The starting design is a 63-residue helical minibinder, and the prediction finds no definite way for it to sit on its target, an archaeal tetratricopeptide repeat protein. All structures and binding effects described here come from calculation, not experiment.

Target sequence: MAEECAQSEAVNMDEATIKSQRRVLMMAQTTNNESNEMTALADLAHLLLKKNELEEAKLLLDQSLELARGMKDDIGLIVAHWGLADAAHLEKDEDEEVLHLSQVAAMHMMMGEPIPKDIKERLKEITG

Starting binder sequence: ETAVEFMRRLRAERKKNPSPPSEEELAEIRAFGEKRKGPEANNFVALAKHFMLEDLKEYLEAQ

Co-folded model of the target and the binder:
Amino acid sequence: MAEECAQSEAVNMDEATIKSQRRVLMMAQTTNNESNEMTALADLAHLLLKKNELEEAKLLLDQSLELARGMKDDIGLIVAHWGLADAAHLEKDEDEEVLHLSQVAAMHMMMGEPIPKDIKERLKEITG
Amino acid sequence: ETAVEFMRRLRAERKKNPSPPSEEELAEIRAFGEKRKGPEANNFVALAKHFMLEDLKEYLEAQ
């Protein structure tokens, strides 16, 4: 009973946050601000992943990825691939997960940054 | 062969016979990676090379 009430309130706060983020995305699209749109797509997708809304989350992440590619925004590419890897993880699609994680890891290496520990550990766990 | 199966095979072979990557191994990795689109096609190759070297390093440190 208490746990169900706490979950219901958390879900309601998540839904309010999702509604707010949808408005942020709409504003970015209305103003033709590609950088803000890219970020808003990824942020909304992250919230949807927490709710296990995988189909919509993947669609938004694909759109964010396309914008990042067009702008050659390395951080945007990392964020989009990371989100797609998380979606693949939730779907238990190890092949897609490895491919997206490899993008995140390789981009860190090219930027001269260490591969994030979580990414490296996930790759090692999947690839053995 | 999936990407996961490819990486597992590559890493298992390296752990069993630790050595620097041969040109043939690098060509195999590159060929597998070329099936990807765009500038990101080389990122899988870069990761595969990274793990081969990390596996060798871990073997040498364990000696």
């Amino acid at each position: 009973m208490a746990e169900e009430c706490a979950q219901s309130e958390a879900v309601n706060m998540d839904e309010a946050t999702i509604k707010s983020q949808r408005r942020v995305l709409m504003m970015a699209q209305t103003t033709n601000n590609e950088s803000n749109e890219m970020t808003a797509l990824a942020d909304l997708a992250h919230l949807l992943l927490k709710k296990n809304e995988l189909e919509e989350a993947k669609l938004l992440l694909d759109q964010s990825l396309e914008l990042a590619r067009g702008m050659k925004d390395d951080i945007g590419l990392i964020v989009a691939h990371w989100g797609l890897a998380d979606a693949a993880h939730l779907e238990k699609d190890e092949d897609e997960e490895v491919l997206h994680l490899s993008q995140v890891a390789a981009m860190h290496m090219m930027m001269g940054e260490p591969i994030p520990k979580d990414i490296k550990e996930r790759l090692k766990e999947i690839t053995g | 062969e999936t990407a996961v199966e490819f990486m597992r095979r590559l890493r298992a072979e390296r752990k069993k016979n630790p050595s620097p990557p041969s040109e043939e191994e690098l060509a195999e990795i590159r060929a597998f990676g070329e099936k990807r689109k765009g500038p990101e096609a080389n990122n899988f190759v870069a990761l595969a090379k990274h793990f081969m070297l990390e596996d060798l390093k871990e073997y040498l440190e364990a000696q």

The first mutant has arginine in place of Lys15, in the binder's first helix, which has no dependable contacts yet. Predicted affinity rises, and this mutant becomes the parent, the best design so far and the base for further mutations. Arg15 hydrogen-bonds to the backbone of the target's Gly128, perhaps helped by arginine's longer reach.

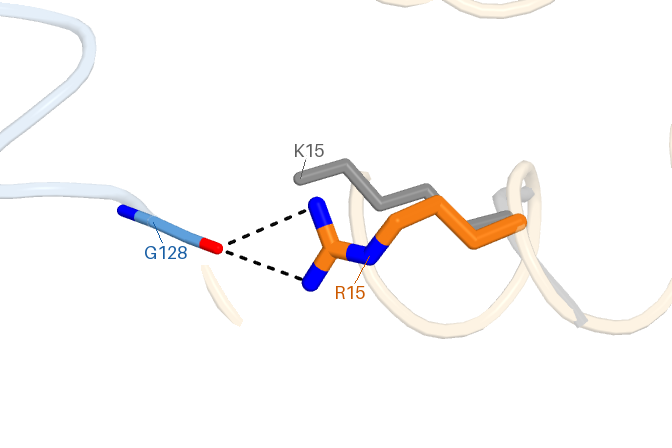
Arginine in place of Lys15 near the target's Gly128, with the old side chain gray, the new one orange and target residues blue. Here and below, any dashes link polar atoms that lie close in one sampled model; the discussion ignores those that don't recur across predictions.

Next come alanine in place of Gly33, which has no steady target contact in helix 2, and tryptophan in place of His50, which lies against the target's Met109 and Ile115 from helix 3. Computed binding goes up, and both are kept. Trp50 also reaches the target's Lys120, while Ala33 adds no contact. The larger ring may cover more nonpolar surface and alanine may steady its helix, but their contributions cannot be separated.

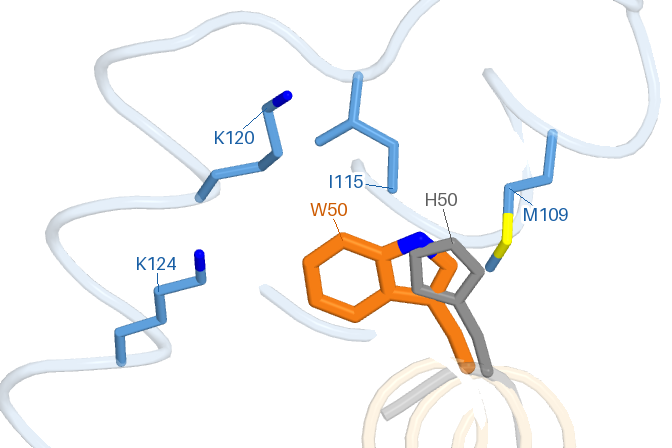
Tryptophan in place of His50, with the target's Met109, Ile115, Lys120 and Lys124.

In helix 1, phenylalanine goes in place of Met7 and tyrosine in place of Arg8. Both original residues touch the target's Thr127, and Arg8 also forms a salt bridge with its Glu94 and a hydrogen bond to its Ile126 backbone. The mutant is a much poorer predicted binder, so the parent stands. No reliable pose remains, possibly because rigid rings cannot reproduce these contacts.

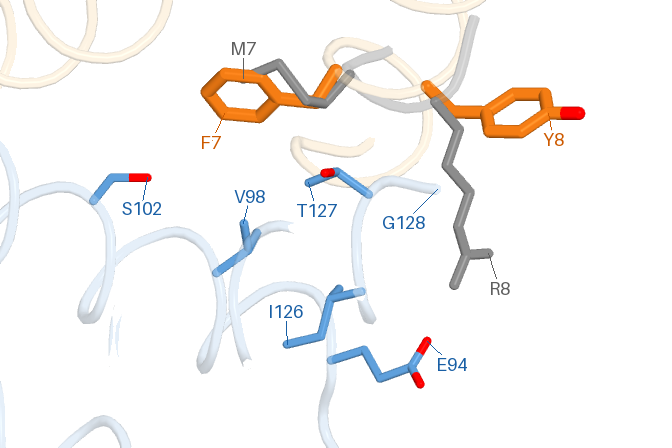
Tyrosine in place of Arg8 and phenylalanine in place of Met7, with target residues including Glu94, Ile126 and Thr127.

The binder's Val4 nestles among the target's Glu94, Asp95, Val98 and Ile126. Tryptophan in place of Val4 is paired with asparagine in place of Met7, the neighbor of target Thr127. Predicted affinity falls steeply and the pair is dropped. The binder's placement becomes uncertain; tryptophan may be too large here, or asparagine too polar.

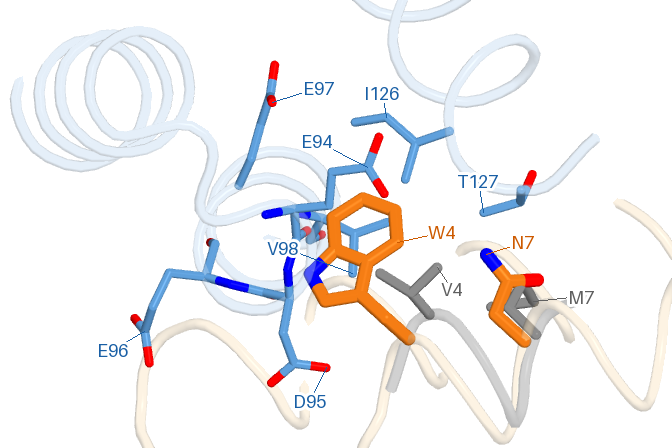
Tryptophan in place of Val4 and asparagine in place of Met7, overlaid on the parent's pose near target Asp95, Val98 and Thr127.

Helix 3 receives serine in place of Asn43, which touches the target's Gln103 and Ala106, and isoleucine in place of Phe51, which rests on its Leu123 and Lys124. The combination is computed to be strongly favorable and becomes the parent. Ser43 retains a hydrogen bond to Gln103, and Ile51 meets Thr127. The binder's Trp50 spreads onto Leu123 and Lys124 and its Arg11 bonds to the Lys124 backbone, though Arg15 lets go of Gly128. The smaller side chains may let the helix settle more snugly.

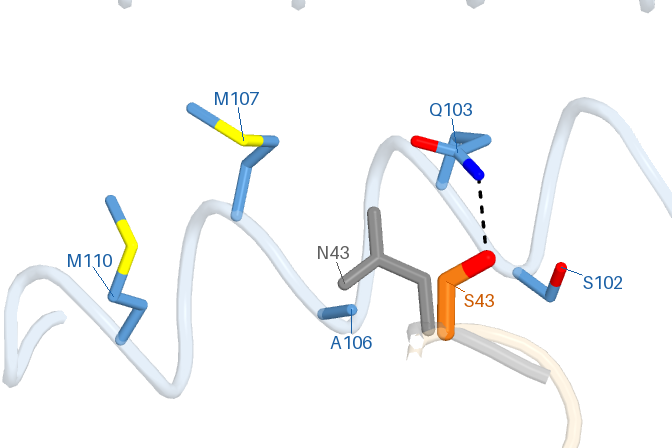
Serine in place of Asn43, with target residues including Ser102, Gln103 and Ala106.

Glutamine in place of Met7 changes only that contact with the target's Thr127. Computed binding goes down sharply, and methionine stays. Once more the pose is undefined. Glutamine is similar in length, so methionine's nonpolar character probably matters, and the earlier phenylalanine mutant hints that shape may count too.

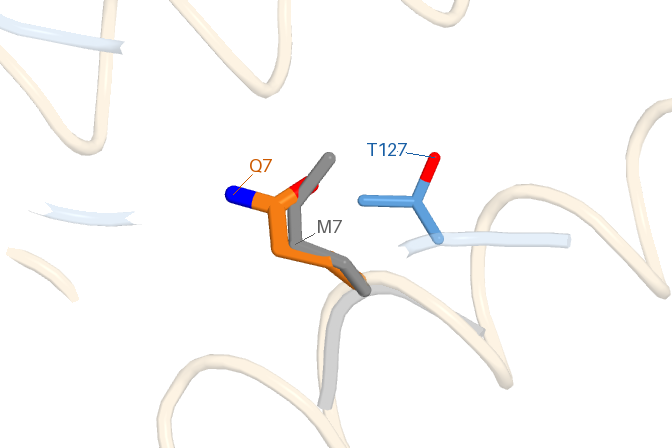
Glutamine in place of Met7 beside the target's Thr127.

Another mutant has phenylalanine in place of Lys37, which pairs with the target's Glu96 from helix 2, and lysine in place of Ser43, the partner of target Gln103. It is a poorer predicted binder and is set aside. Phe37 touches Leu99 and Lys43 touches Gln103 and Ala106, but the salt bridge and hydrogen bond are gone. Trp50 also leaves Leu123, suggesting that the added bulk shifts the binder.

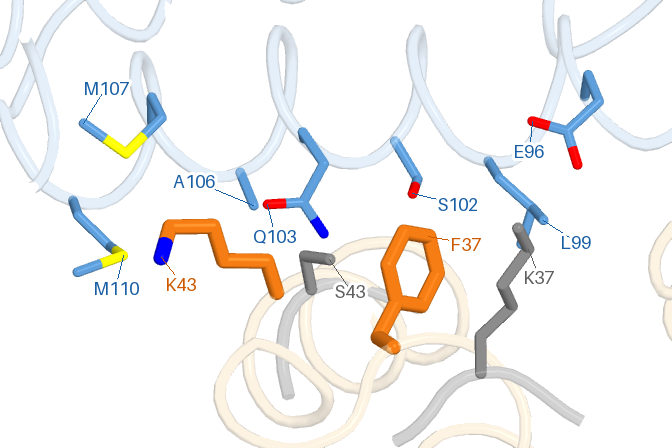
Lysine in place of Ser43 and phenylalanine in place of Lys37, with target residues including Glu96, Leu99 and Gln103.

The binder's Leu47 lies on the target's Ser102 and Leu123, while Trp50 spans the patch from Met109 to Lys124. With lysine in place of Leu47 and leucine in place of Trp50, predicted affinity falls a long way, and neither is kept. The model cannot place this mutant with confidence. Burying a charge and shrinking the broad ring are both plausible causes.

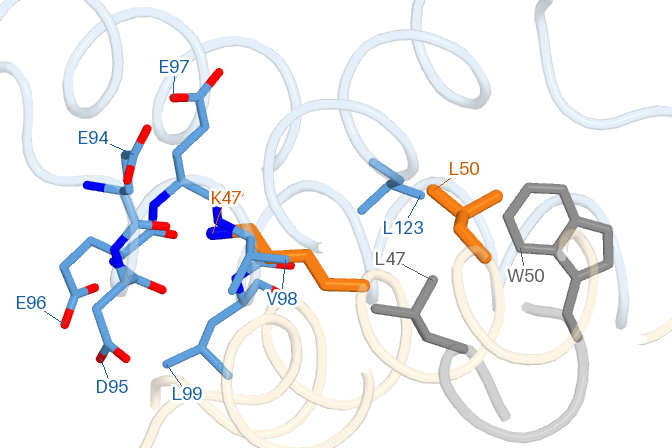
Leucine in place of Trp50 and lysine in place of Leu47, overlaid on the parent's pose, with target residues including Val98, Leu99 and Leu123.

Also in helix 3, valine goes in place of both Phe44, which grazes the target's Leu99 and Ser102, and Glu54, which forms a salt bridge with its Lys124. This is computed to be very unfavorable, leaving the parent unchanged. No clear pose emerges. The missing charge pair may be responsible, and valine is also a weak helix former.

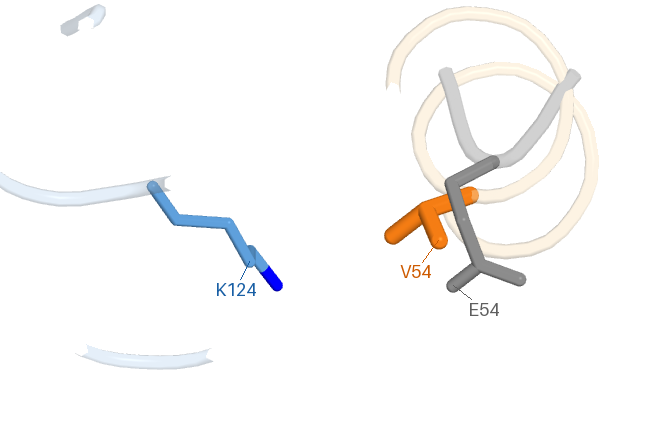
Valine in place of Glu54 near the target's Lys124.

Isoleucine in place of Glu54 alters the partner of target Lys124 on its own. Computed binding goes far down, so glutamate remains. Ile54 only brushes the lysine, and Trp50 loses its contact with it as well. The acid appears to hold Lys124 where the ring can lie against it.

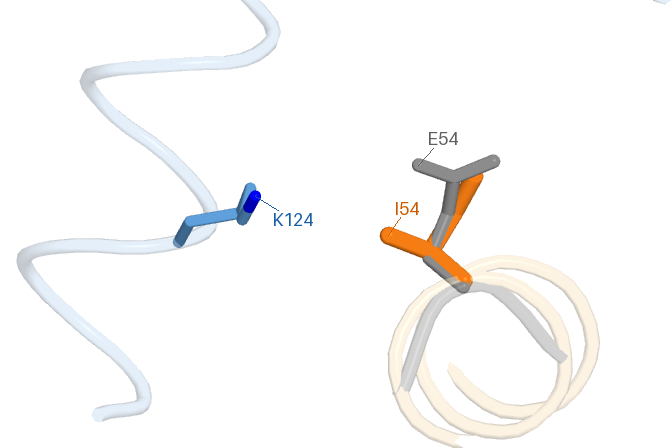
Isoleucine in place of Glu54 beside the target's Lys124.

A triple mutant carries valine in place of Thr2 and arginine in place of both Ser43 and Glu58. The originals contact the target's Asp95, Gln103 and Lys124, respectively, Glu58 through a salt bridge. It is a far poorer predicted binder and is discarded. Its pose is unresolved, perhaps from repulsion between Arg58 and Lys124 or crowding at position 43.

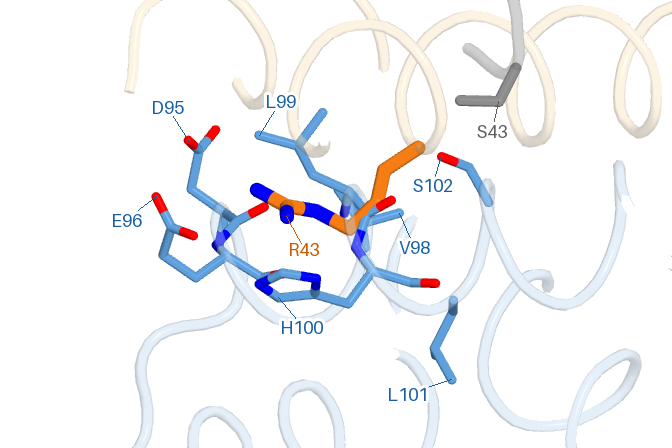
Arginine in place of Ser43, overlaid on the parent's pose, with target residues including Leu99, His100 and Ser102.

Lysine in place of Arg36, aspartate in place of Glu40 and alanine in place of Leu47 are tried together. Arg36 skims the target's Asp95, Glu40 reaches its Arg69 and Gln103 from a loop, and Leu47 touches its Ser102 and Leu123. Predicted affinity rises, and all three carry forward. Lys36 makes no steady contact, Asp40 just grazes Gln103, and Ala47 retains only Ser102. These reduced contacts do not explain the gain.

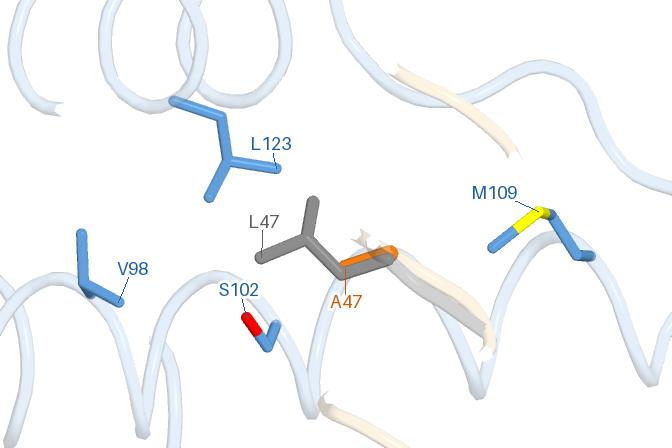
Alanine in place of Leu47, with the target's Val98, Ser102, Met109 and Leu123.

In this parent, Lys37 has no lasting target contact, and Ser43 hydrogen-bonds to the target's Gln103. Valine in place of Lys37 with alanine in place of Ser43 gives a better predicted binder, which takes over as parent. Val37 meets the target's Leu99, and Ala43 still leans on Gln103. Compact nonpolar contacts seem sufficient here, even without serine's hydrogen bond.

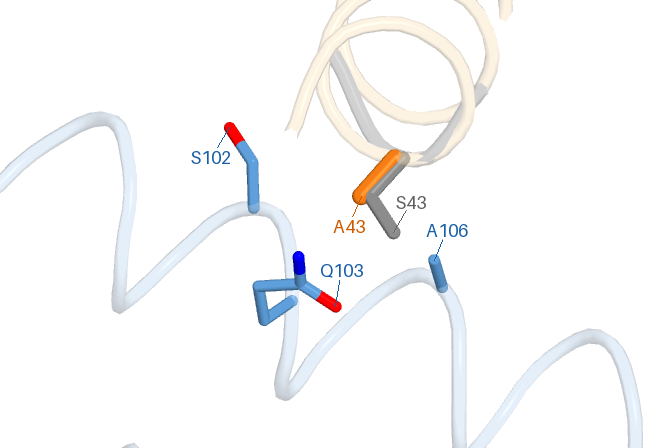
Alanine in place of Ser43, with the target's Ser102, Gln103 and Ala106.

Tyrosine in place of Arg8, which links the target's Glu94, Ile126 and Thr127, now accompanies lysine in place of Ala43, next to target Gln103. Computed binding goes down markedly, and the parent is retained. Tyr8 touches only Gly128, while Lys43 extends to Ala106, Met107 and Met110. That wider reach probably cannot repay the loss of arginine's polar bonds, and may itself crowd the interface.

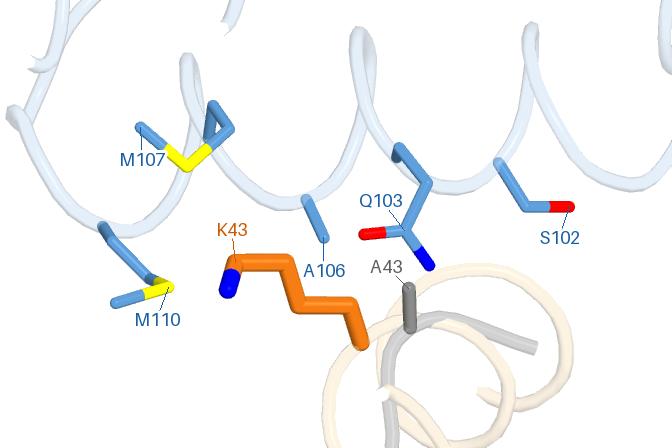
Lysine in place of Ala43, with target residues including Gln103, Ala106, Met107 and Met110.

The binder's Arg11 hydrogen-bonds to the target's Thr127 and the Lys124 backbone. Lysine in place of Arg11 is combined with glutamine in place of Arg8, the partner of target Glu94. The pair is computed to be unfavorable and is not adopted. Gln8 keeps only a contact with Thr127, Lys11 bonds to Thr127 and Gly128, and Glu54 parts from Lys124. Fewer charge pairs likely contribute.

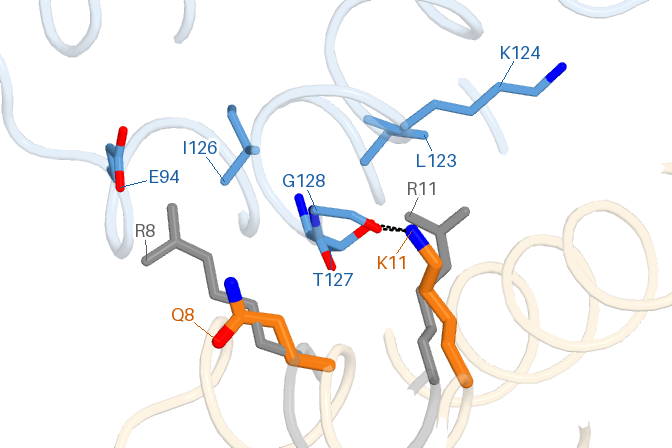
Lysine in place of Arg11 and glutamine in place of Arg8, with target residues including Glu94, Lys124 and Thr127.

Asparagine goes in place of both Val4, seated against the target's Val98 and Ile126, and Phe44, lightly touching its Leu99 and Ser102. Predicted affinity falls substantially, so both originals stay. Asn4 hydrogen-bonds to Glu94 and Asp95 but gives up the nonpolar packing, and Asn44 makes only glancing contacts. Exposed hydrogen bonds, which compete with water, may be poor compensation.

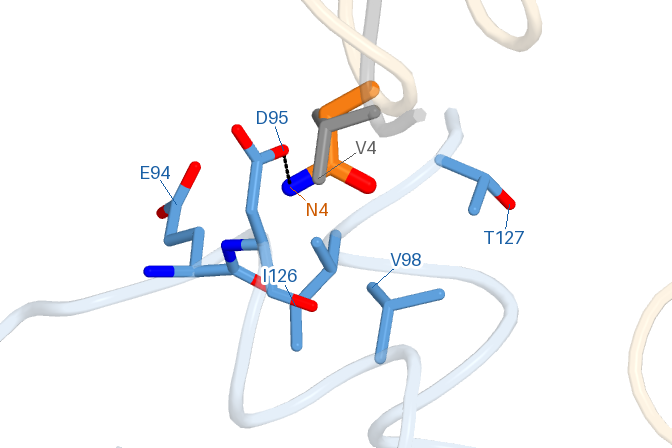
Asparagine in place of Val4, with target residues including Glu94, Asp95, Val98 and Ile126.

Serine in place of Arg11 is a lone mutation at the residue bridging the target's Lys124 and Thr127. The mutant is a much poorer predicted binder and goes no further. Ser11 bonds only to the Thr127 backbone, while Glu54 loses Lys124 and Trp50 loses Leu123. Arginine's reach to the Lys124 backbone seems to support the neighboring contacts too.

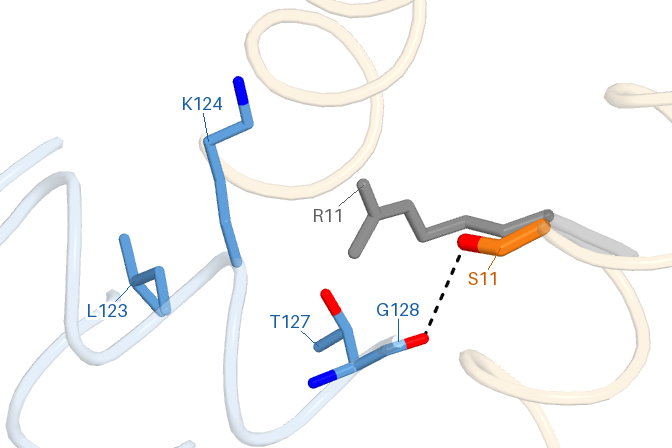
Serine in place of Arg11, with the target's Leu123, Lys124, Thr127 and Gly128.

Lysine in place of that same Arg11 is joined by glycine in place of Ala46, which skims the target's Ala106 and Met109, and leucine in place of Ala47, which touches its Ser102. The set is computed to be highly unfavorable, and the parent holds. Lys11 again misses the Lys124 backbone, and Gly46 only brushes Met109. Leu47 adds Ala105, but Val37 slips off Leu99 and Trp50 off Leu123. Glycine may also loosen helix 3.

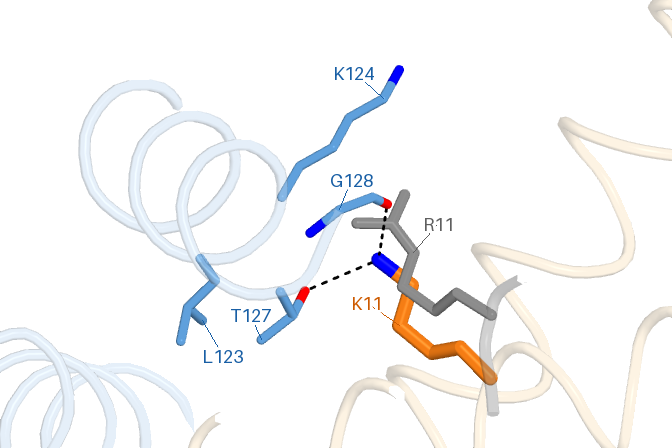
Lysine in place of Arg11, with the target's Leu123, Lys124, Thr127 and Gly128.

Glutamate in place of Arg11, the contact for target Lys124 and Thr127, comes with serine in place of Ala43, beside target Gln103. Computed binding goes down steeply, and the mutant is dropped. It has no dependable pose. Serine was tolerated earlier, so suspicion falls on glutamate, which cannot donate hydrogen bonds to backbone carbonyls.

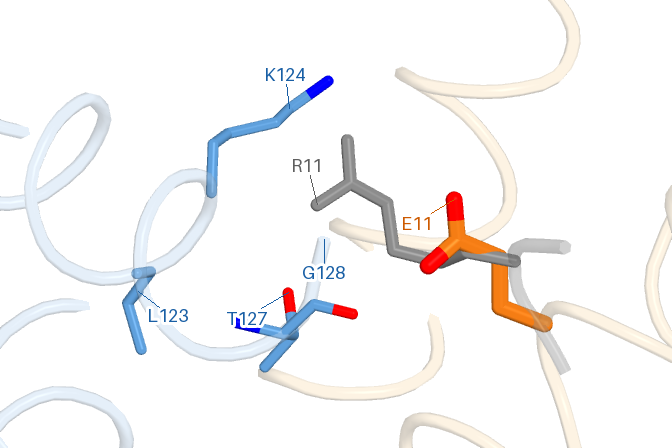
Glutamate in place of Arg11, with the target's Leu123, Lys124, Thr127 and Gly128.

The best design overall is the parent that gained Val37 and Ala43. It also carries Arg15, Ala33, Lys36, Asp40, Ala47, Trp50 and Ile51, has a confidently modelled interface, and is a far better predicted binder than the start.

Final binder sequence: ETAVEFMRRLRAERRKNPSPPSEEELAEIRAFAEKKVGPDANAFVAAAKWIMLEDLKEYLEAQ

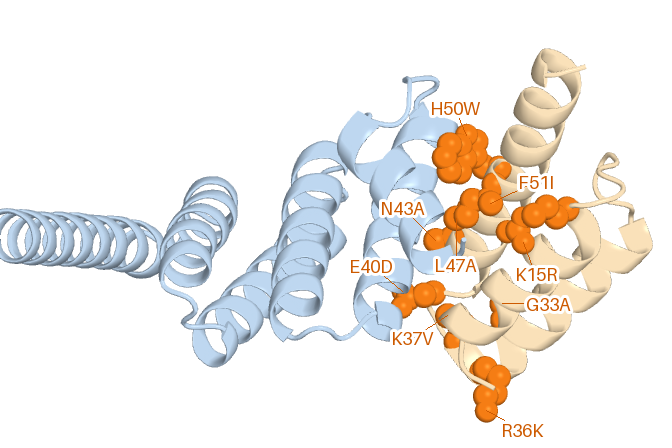
The final complex, with the target pale blue, the binder pale orange and side chains that differ from the start as orange spheres.

On this target, the predictions favor a binder that grips two neighboring helices. Binder helix 1 should supply a compact nonpolar Val4 against the target's Val98 and Ile126, a flexible Met7 on Thr127, Arg8 for Glu94 and the Ile126 backbone, and Arg11 for Thr127 and the Lys124 backbone. Binder helix 3 should lay a broad aromatic Trp50 across the target's Met109, Ile115, Lys120, Leu123 and Lys124, with acidic Glu54 and Glu58 pairing with Lys124. Small side chains at binder positions 43 and 47 suit the target's Gln103 and Ser102, and Val37 suits its Leu99.

The clearest changes to avoid, each computed to be costly alone, are glutamine at binder position 7, serine at 11 and isoleucine at 54. Combined mutations also argue against long basic residues at 43, a bulky or polar residue at 4, and any of the tested replacements for Arg8 or Trp50.